Researcher: The target is a YbgC/FadM family acyl-CoA thioesterase from Pseudomonadota: MLRHLYSTYVYMDDTDSGGYVYHANYLRFAERARTEMLRDQGIDQRFLQQSRSMFFVVRECKIDYLLPARLDDFLEIQTEIYEVTGTRLFLTQKILRDHVEVTNLSLTLVLVSEGGRPLRIPAFLREALSGIIMN

The starting nanobody, numbered sequentially, is: QVQLVESGGGLVQAGGSLRLSCAASRSDINFFLMGWYRQAPGKQRELVADITRSGSTDYADSVKGRFTIARDNAKNTAYLQMNSLKPEDTAVYYCNAYGPGPRGGDLWGQGTQVTVSS

The two are predicted to dock like this:
Amino acid sequence: MLRHLYSTYVYMDDTDSGGYVYHANYLRFAERARTEMLRDQGIDQRFLQQSRSMFFVVRECKIDYLLPARLDDFLEIQTEIYEVTGTRLFLTQKILRDHVEVTNLSLTLVLVSEGGRPLRIPAFLREALSGIIMN
Amino acid sequence: QVQLVESGGGLVQAGGSLRLSCAASRSDINFFLMGWYRQAPGKQRELVADITRSGSTDYADSVKGRFTIARDNAKNTAYLQMNSLKPEDTAVYYCNAYGPGPRGGDLWGQGTQVTVSS
């Protein structure tokens, strides 16, 4: 079982007037973690989008807000892929502070063309993702 | 600066065969992915075939069973064997190689013409 780890601090522009992470910004932390996961496997977004006209889009996202995060918190985002089908990725992401879960995500991503049509996940992506897939 | 050098294009009659080669000018780049694209006049560039360093392949539906891609990792060279050629295979064929990191990137050859006469 392989998982990816991405870390970030909470900055001023991540928070609302009360000093809490604005709920939508947890989705941004999660997306950055997924971006770095692919980069670590040799796949950057410019290559996918500009050279291959391939885009991962979120088809479904369930997010559980368990504890608040605040300015200057240090967050760790764990990403695990548990299934890859012909066109879809199924993954979970956990956002932790000091080893305690603050937010949990379940996502379905679909690979699509520039026009939004679902694409089969090609062999090079399957190979890159296989290093991360949970058994 | 890394360059991709294509060879093997030309004129061939329908039903014939050609073998394209693409060699990188340097061997110290670890290309994750090598492959071939083609572009006919008035059409979009399309994937023909690609191959990962470990040998995993993809083919366009239009060429499956007729074309075979292979690579020699020691030589940083990819080959496209094109059999049972059809006039609709006429296009400029571009070699492509991708490697991550600042010394790699997404590289394209200048293209080689393949013309299939009926």

Modeller: Every structure and outcome here is computed, with nothing measured in a lab.

Researcher: The first trial swaps the nanobody's Asp58 to His, Pro100 to Ala and Asp106 to Gln. On the target, Asp58 touches Pro122 and hydrogen-bonds to Ala123's backbone, Pro100 meets Gly42, and Asp106 contacts Phe47, Ser51 and Arg52. Is this version a better binder?

Modeller: No, it is predicted to be far poorer, with no reliable placement. Losing Asp106's salt bridge to target Arg52 may contribute. The starting design remains the parent, our best so far.

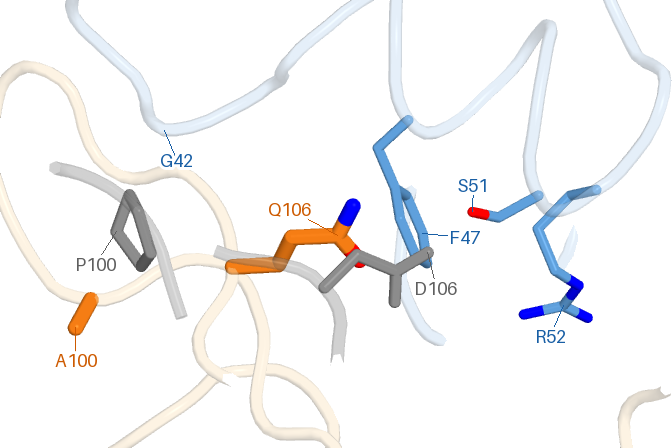
Asp106 to Gln and Pro100 to Ala near target Gly42, Phe47, Ser51 and Arg52, with old side chains gray, new ones orange and target residues blue. Throughout, dashed lines are the polar contacts of just the one model drawn; some don't hold up in repeat predictions, and the text doesn't count them.

Researcher: Suppose we swap Phe32 to Leu, Gly101 to Ser and Arg103 to Asn. Only Phe32 has steady contacts, against target Ile43 and Phe124. Would that be an upgrade?

Modeller: Yes, a predicted upgrade, and this becomes the parent. Leu32 rests against target Gly42 instead, while Ser101 and Asn103 make no steady contact. The smaller leucine may fit better, but no swap can be credited alone.

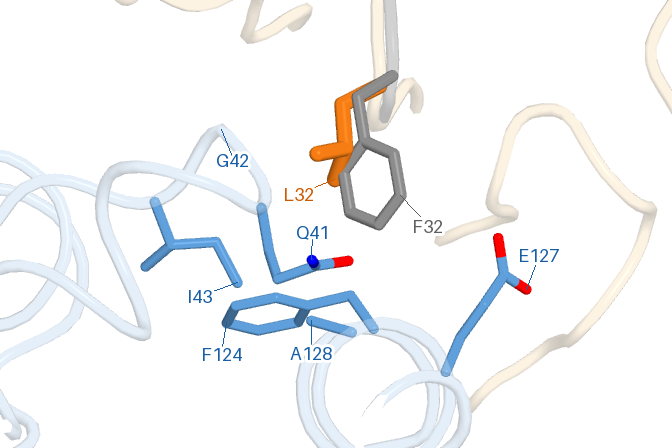
Phe32 to Leu near target Gly42, Ile43 and Phe124.

Researcher: Leu33 lies against target Phe124, while Asp58 and Pro100 keep their original partners. True or false: Leu33 to Asp, Asp58 to Tyr and Pro100 to Lys would cost binding.

Modeller: True, much predicted binding is lost, and the pose is uncertain. Aspartate is probably a poor neighbour for an oily phenyl ring.

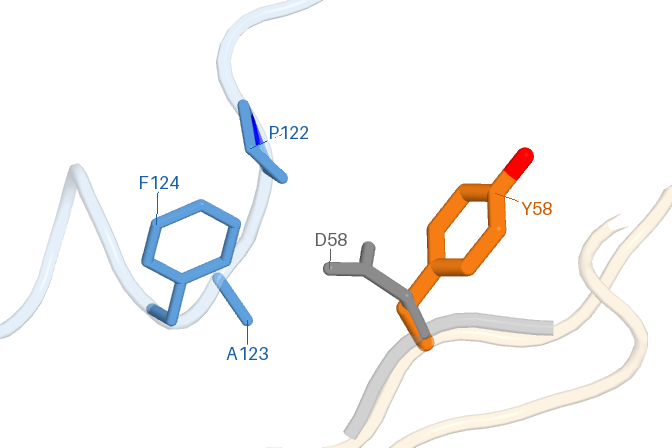
Asp58 to Tyr, overlaid on the parent's pose, near target Pro122, Ala123 and Phe124.

Researcher: Does Leu33 to Tyr with Asp106 to Val make a better binder? The old residues touch target Phe124 and the Phe47, Ser51 and Arg52 patch, respectively.

Modeller: No, a far poorer one in the prediction, without a dependable pose. Valine can form neither aspartate's side-chain hydrogen bond nor its salt bridge, and tyrosine may be too bulky.

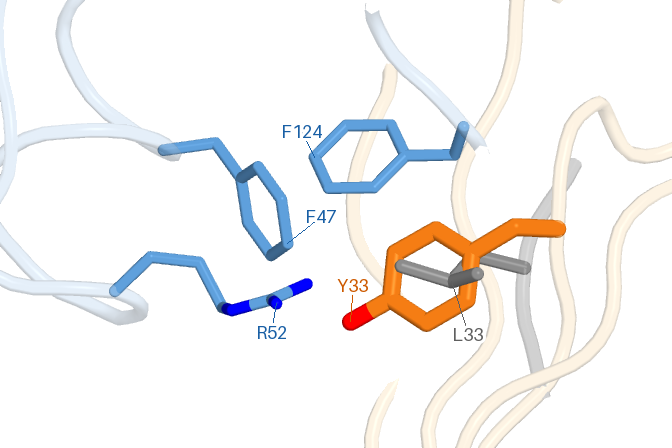
Leu33 to Tyr near target Phe47, Arg52 and Phe124.

Researcher: Suppose we take Leu33 to Lys, Ser54 to Pro and Asp106 to Gln. Alongside those same contacts, this involves Ser54's hydrogen bond to target Glu127. An upgrade?

Modeller: No, a steep predicted downgrade, with no convincing placement. The swaps put charge beside target Phe124, remove a hydroxyl and neutralise a salt bridge partner. Any could be responsible.

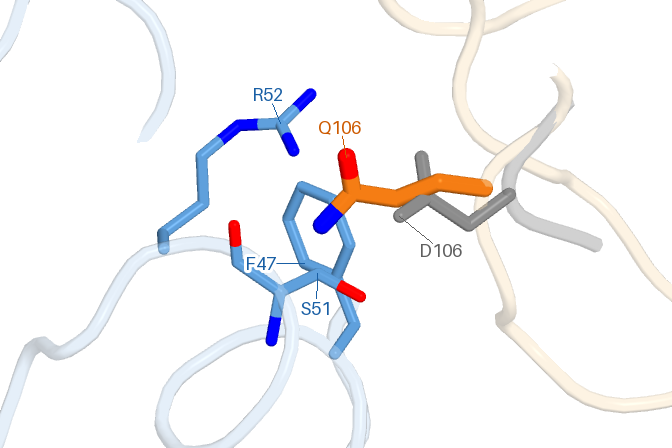
Asp106 to Gln, overlaid on the parent's pose, near target Phe47, Ser51 and Arg52.

Researcher: Next come Asp58 to Thr, Asn96 to Arg and Tyr98 to Phe. On the target, Asp58 bonds to Ala123's backbone, Asn96 to Arg52, and Tyr98 to Gly42's backbone while touching Phe47. True or false: this costs binding.

Modeller: True, the predicted loss is large and the pose unresolved. Arg96 could repel target Arg52, and phenylalanine lacks tyrosine's hydrogen-bonding hydroxyl.

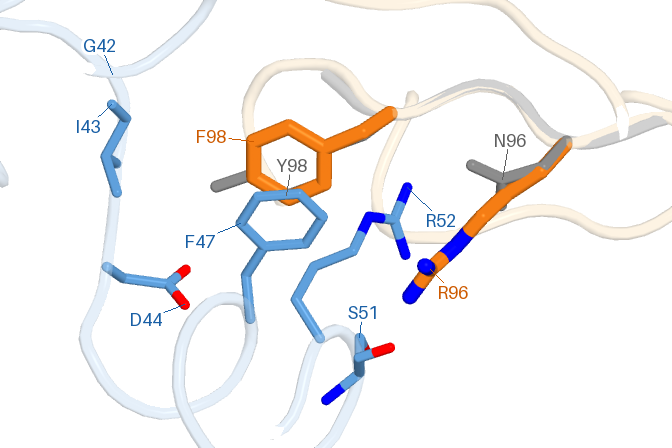
Tyr98 to Phe and Asn96 to Arg, overlaid on the parent's pose, near target Gly42, Phe47 and Arg52.

Researcher: Is Thr52 to Met with Pro100 to Ser a better binder? Thr52 touches target Phe124 and hydrogen-bonds to Glu127, while Pro100 meets target Gly42.

Modeller: No, it is modelled as poorer. Both positions keep their neighbours, and Tyr98 gains a hydrogen bond to target Asp44's backbone. But Met52 loses the bond to Glu127, which may matter more.

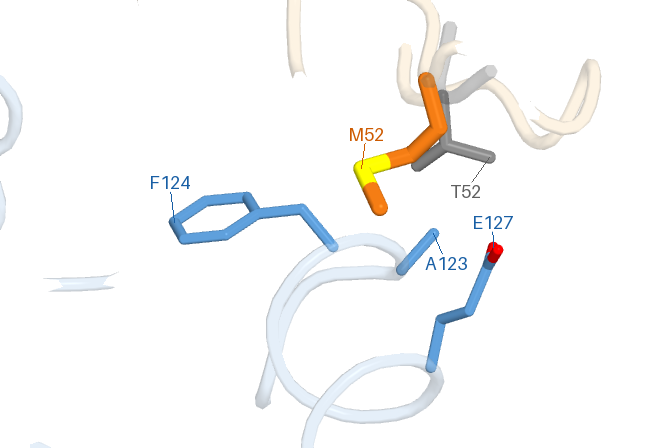
Thr52 to Met near target Ala123, Phe124 and Glu127.

Researcher: Suppose we swap Ser56 to Arg and Pro100 to Thr. Ser56 hydrogen-bonds to target Glu127, and Pro100 still meets target Gly42. Would binding improve?

Modeller: No, it is a large predicted downgrade. Arg56 forms a salt bridge with Glu127, and Thr100 still touches Gly42, so the contacts do not explain the drop.

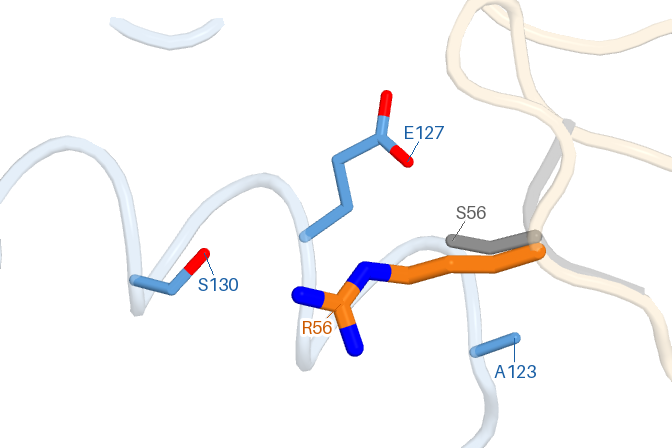
Ser56 to Arg near target Ala123, Glu127 and Ser130.

Researcher: Gly99 has no steady contact, and Pro100 touches only target Gly42. True or false: Gly99 to His with Pro100 to Leu would cost binding.

Modeller: False, it gains predicted binding and becomes the parent. Leu100 reaches target Arg39, Gly42 and Asp44, while His99 makes no steady contact. Tyr98 adds a hydrogen bond to Asp44's backbone, and Pro102's backbone bonds to target Arg46. Leucine's longer, branched side chain may fill the space better, though either swap could reshape this CDR3 loop.

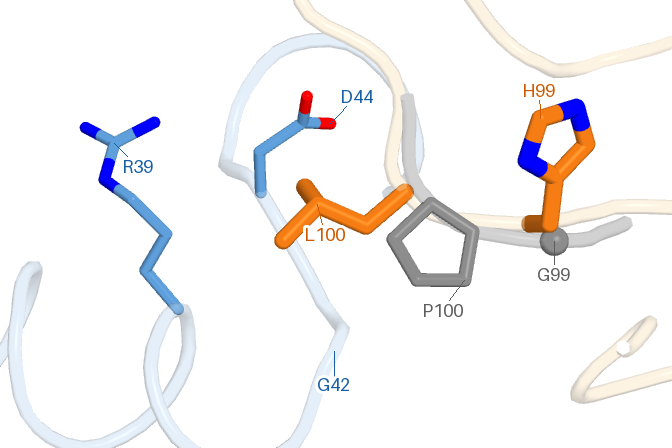
Pro100 to Leu and Gly99 to His near target Arg39, Gly42 and Asp44.

Researcher: Does Asn96 to Pro with Leu100 to Phe bind better? Asn96 hydrogen-bonds to target Arg52, and Leu100 has those three neighbours.

Modeller: No, it is predicted to bind far more poorly. Pro96 only grazes target Arg52, and Phe100 misses target Asp44. The nanobody's Tyr37 also loses its bond to Arg52, and Leu32 leaves target Gly42. Proline may disturb the polar network around that arginine.

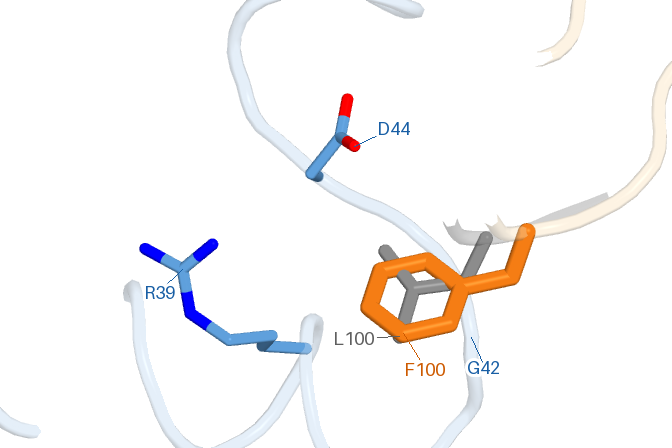
Leu100 to Phe near target Arg39, Gly42 and Asp44.

Researcher: Suppose we swap Ser54 to Val and Pro102 to Trp. Ser54 bonds to target Glu127, and Pro102's backbone to target Arg46. An upgrade?

Modeller: No, a predicted downgrade. Val54 touches Glu127 without bonding, and Trp102 has no steady contact. Tyr37, Tyr98 and Leu100 lose contacts with target Arg52, Asp44 and Arg39, respectively, suggesting that proline helps hold the loop's shape.

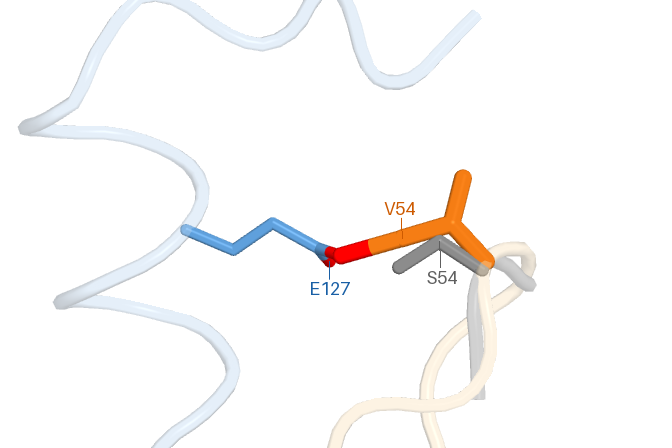
Ser54 to Val beside target Glu127.

Researcher: On the target, Leu32 touches Gly42, Ser54 bonds to Glu127, and Ser101's backbone now bonds to Arg46. True or false: Leu32 to Tyr, Ser54 to Gly and Ser101 to Gly would cost binding.

Modeller: True, predicted binding falls sharply, leaving no trustworthy pose. The glycines remove hydroxyls and may loosen their loops, while tyrosine could crowd its site.

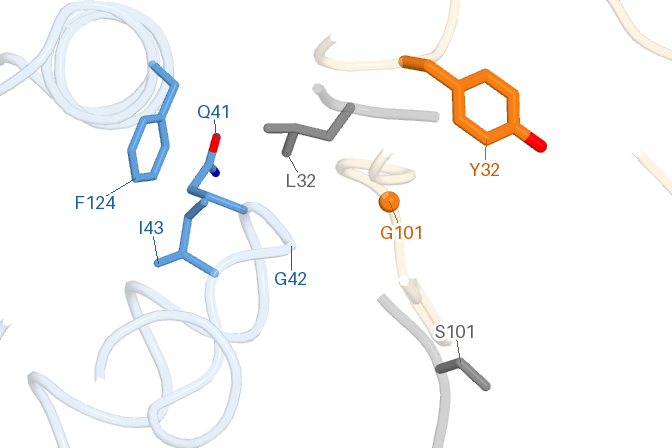
Leu32 to Tyr and Ser101 to Gly near target Gly42, Ile43 and Phe124.

Researcher: Is Asp50 to Ile, Thr52 to Pro and Tyr98 to Phe a better binder? Asp50 has no steady contact, Thr52 meets target Phe124 and Glu127, and Tyr98 bonds to the target's backbone at Gly42 and Asp44.

Modeller: No, a far poorer one by prediction, with its placement unclear. Two hydroxyls disappear, probably taking hydrogen bonds with them, and proline may distort CDR2.

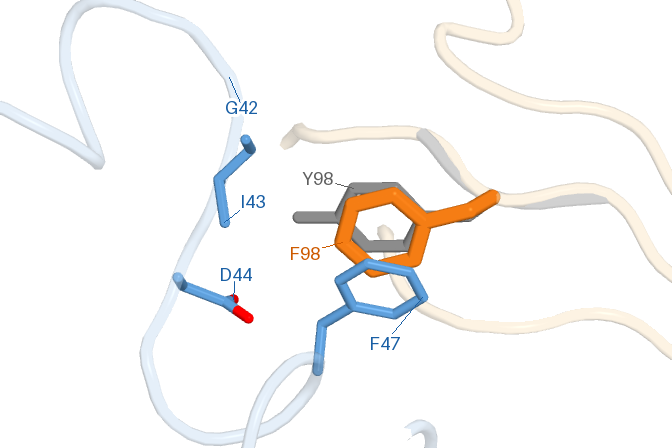
Tyr98 to Phe, overlaid on the parent's pose, near target Gly42, Asp44 and Phe47.

Researcher: Suppose we swap Asn30 to Asp, Ser54 to Gly and Leu100 to Ser. Asn30 has no steady contact, Ser54 bonds to target Glu127, and Leu100 spans target Arg39, Gly42 and Asp44. An upgrade?

Modeller: No, a modelled downgrade. Asp30 stays clear, Gly54 only brushes Glu127, and Ser100 keeps just Gly42. Ser56 settles against Glu127, but Leu32 and Tyr98 lose contacts with Gly42, and Tyr37 no longer rests against target Arg52. The smaller side chains probably leave gaps.

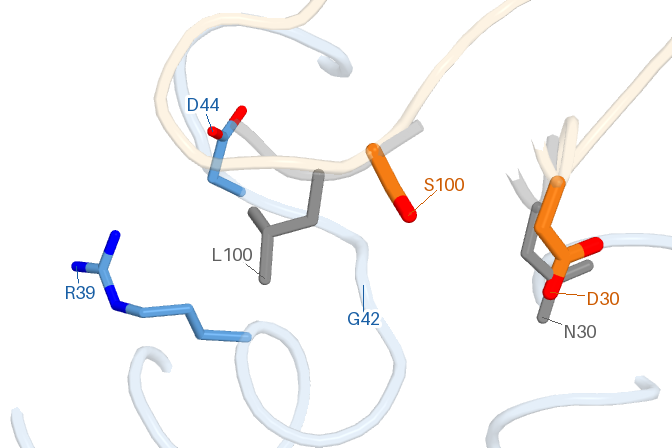
Leu100 to Ser and Asn30 to Asp, with target Arg39, Gly42 and Asp44.

Researcher: On the target, Thr52 meets Phe124 and Glu127, Tyr98 meets Gly42, Asp44 and Phe47, and Gly104 skims Arg46. True or false: Thr52 to Ser, Tyr98 to Arg and Gly104 to Asp would cost binding.

Modeller: True, the predicted loss is large, and no pose is well supported. Arginine may be a poor substitute for the ring against Phe47, though the swaps cannot be separated.

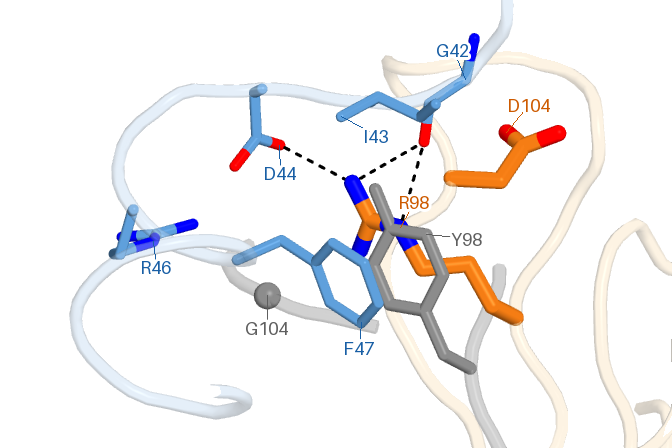
Tyr98 to Arg and Gly104 to Asp near target Gly42, Asp44, Arg46 and Phe47.

Researcher: Which design is best overall?

Modeller: The one carrying Phe32 to Leu, Gly99 to His, Pro100 to Leu, Gly101 to Ser and Arg103 to Asn. It is predicted to bind far better than the start, with a confidently modelled interface: QVQLVESGGGLVQAGGSLRLSCAASRSDINFLLMGWYRQAPGKQRELVADITRSGSTDYADSVKGRFTIARDNAKNTAYLQMNSLKPEDTAVYYCNAYHLSPNGGDLWGQGTQVTVSS

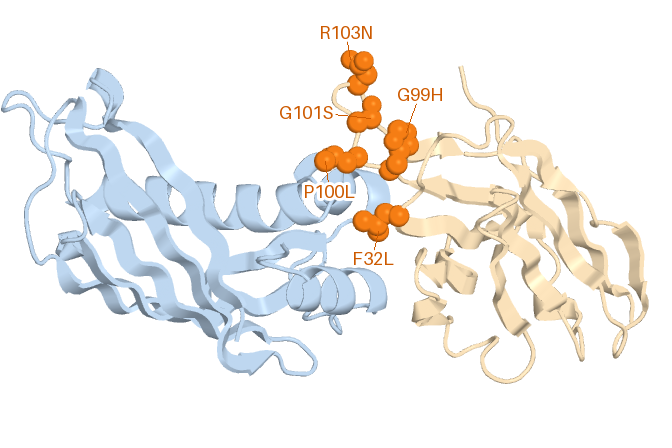
The final complex, with the target pale blue, the nanobody pale orange and changed side chains as orange spheres.

Researcher: What does this target want from a binder?

Modeller: The predictions favor short polar side chains facing its charged residues. The nanobody's Thr52, Ser54 and Ser56 offer hydroxyls to target Glu127. Tyr37 and Asn96 bond to target Arg52, Asp106 to target Ser51, and Asp58 to target Ala123's backbone.

They also favor medium-sized hydrophobic residues: Leu33 against target Phe124, and Leu32 and Leu100 around target Gly42. Tyr98 supplies both a ring for target Phe47 and hydrogen bonds to the nearby backbone, while the backbone of Ser101 and Pro102 engages target Arg46.

They argue against removing those hydroxyls or aspartates, putting charge at position 33, or introducing proline at 52, 54 or 96. Because every trial combines swaps, these preferences remain inferences.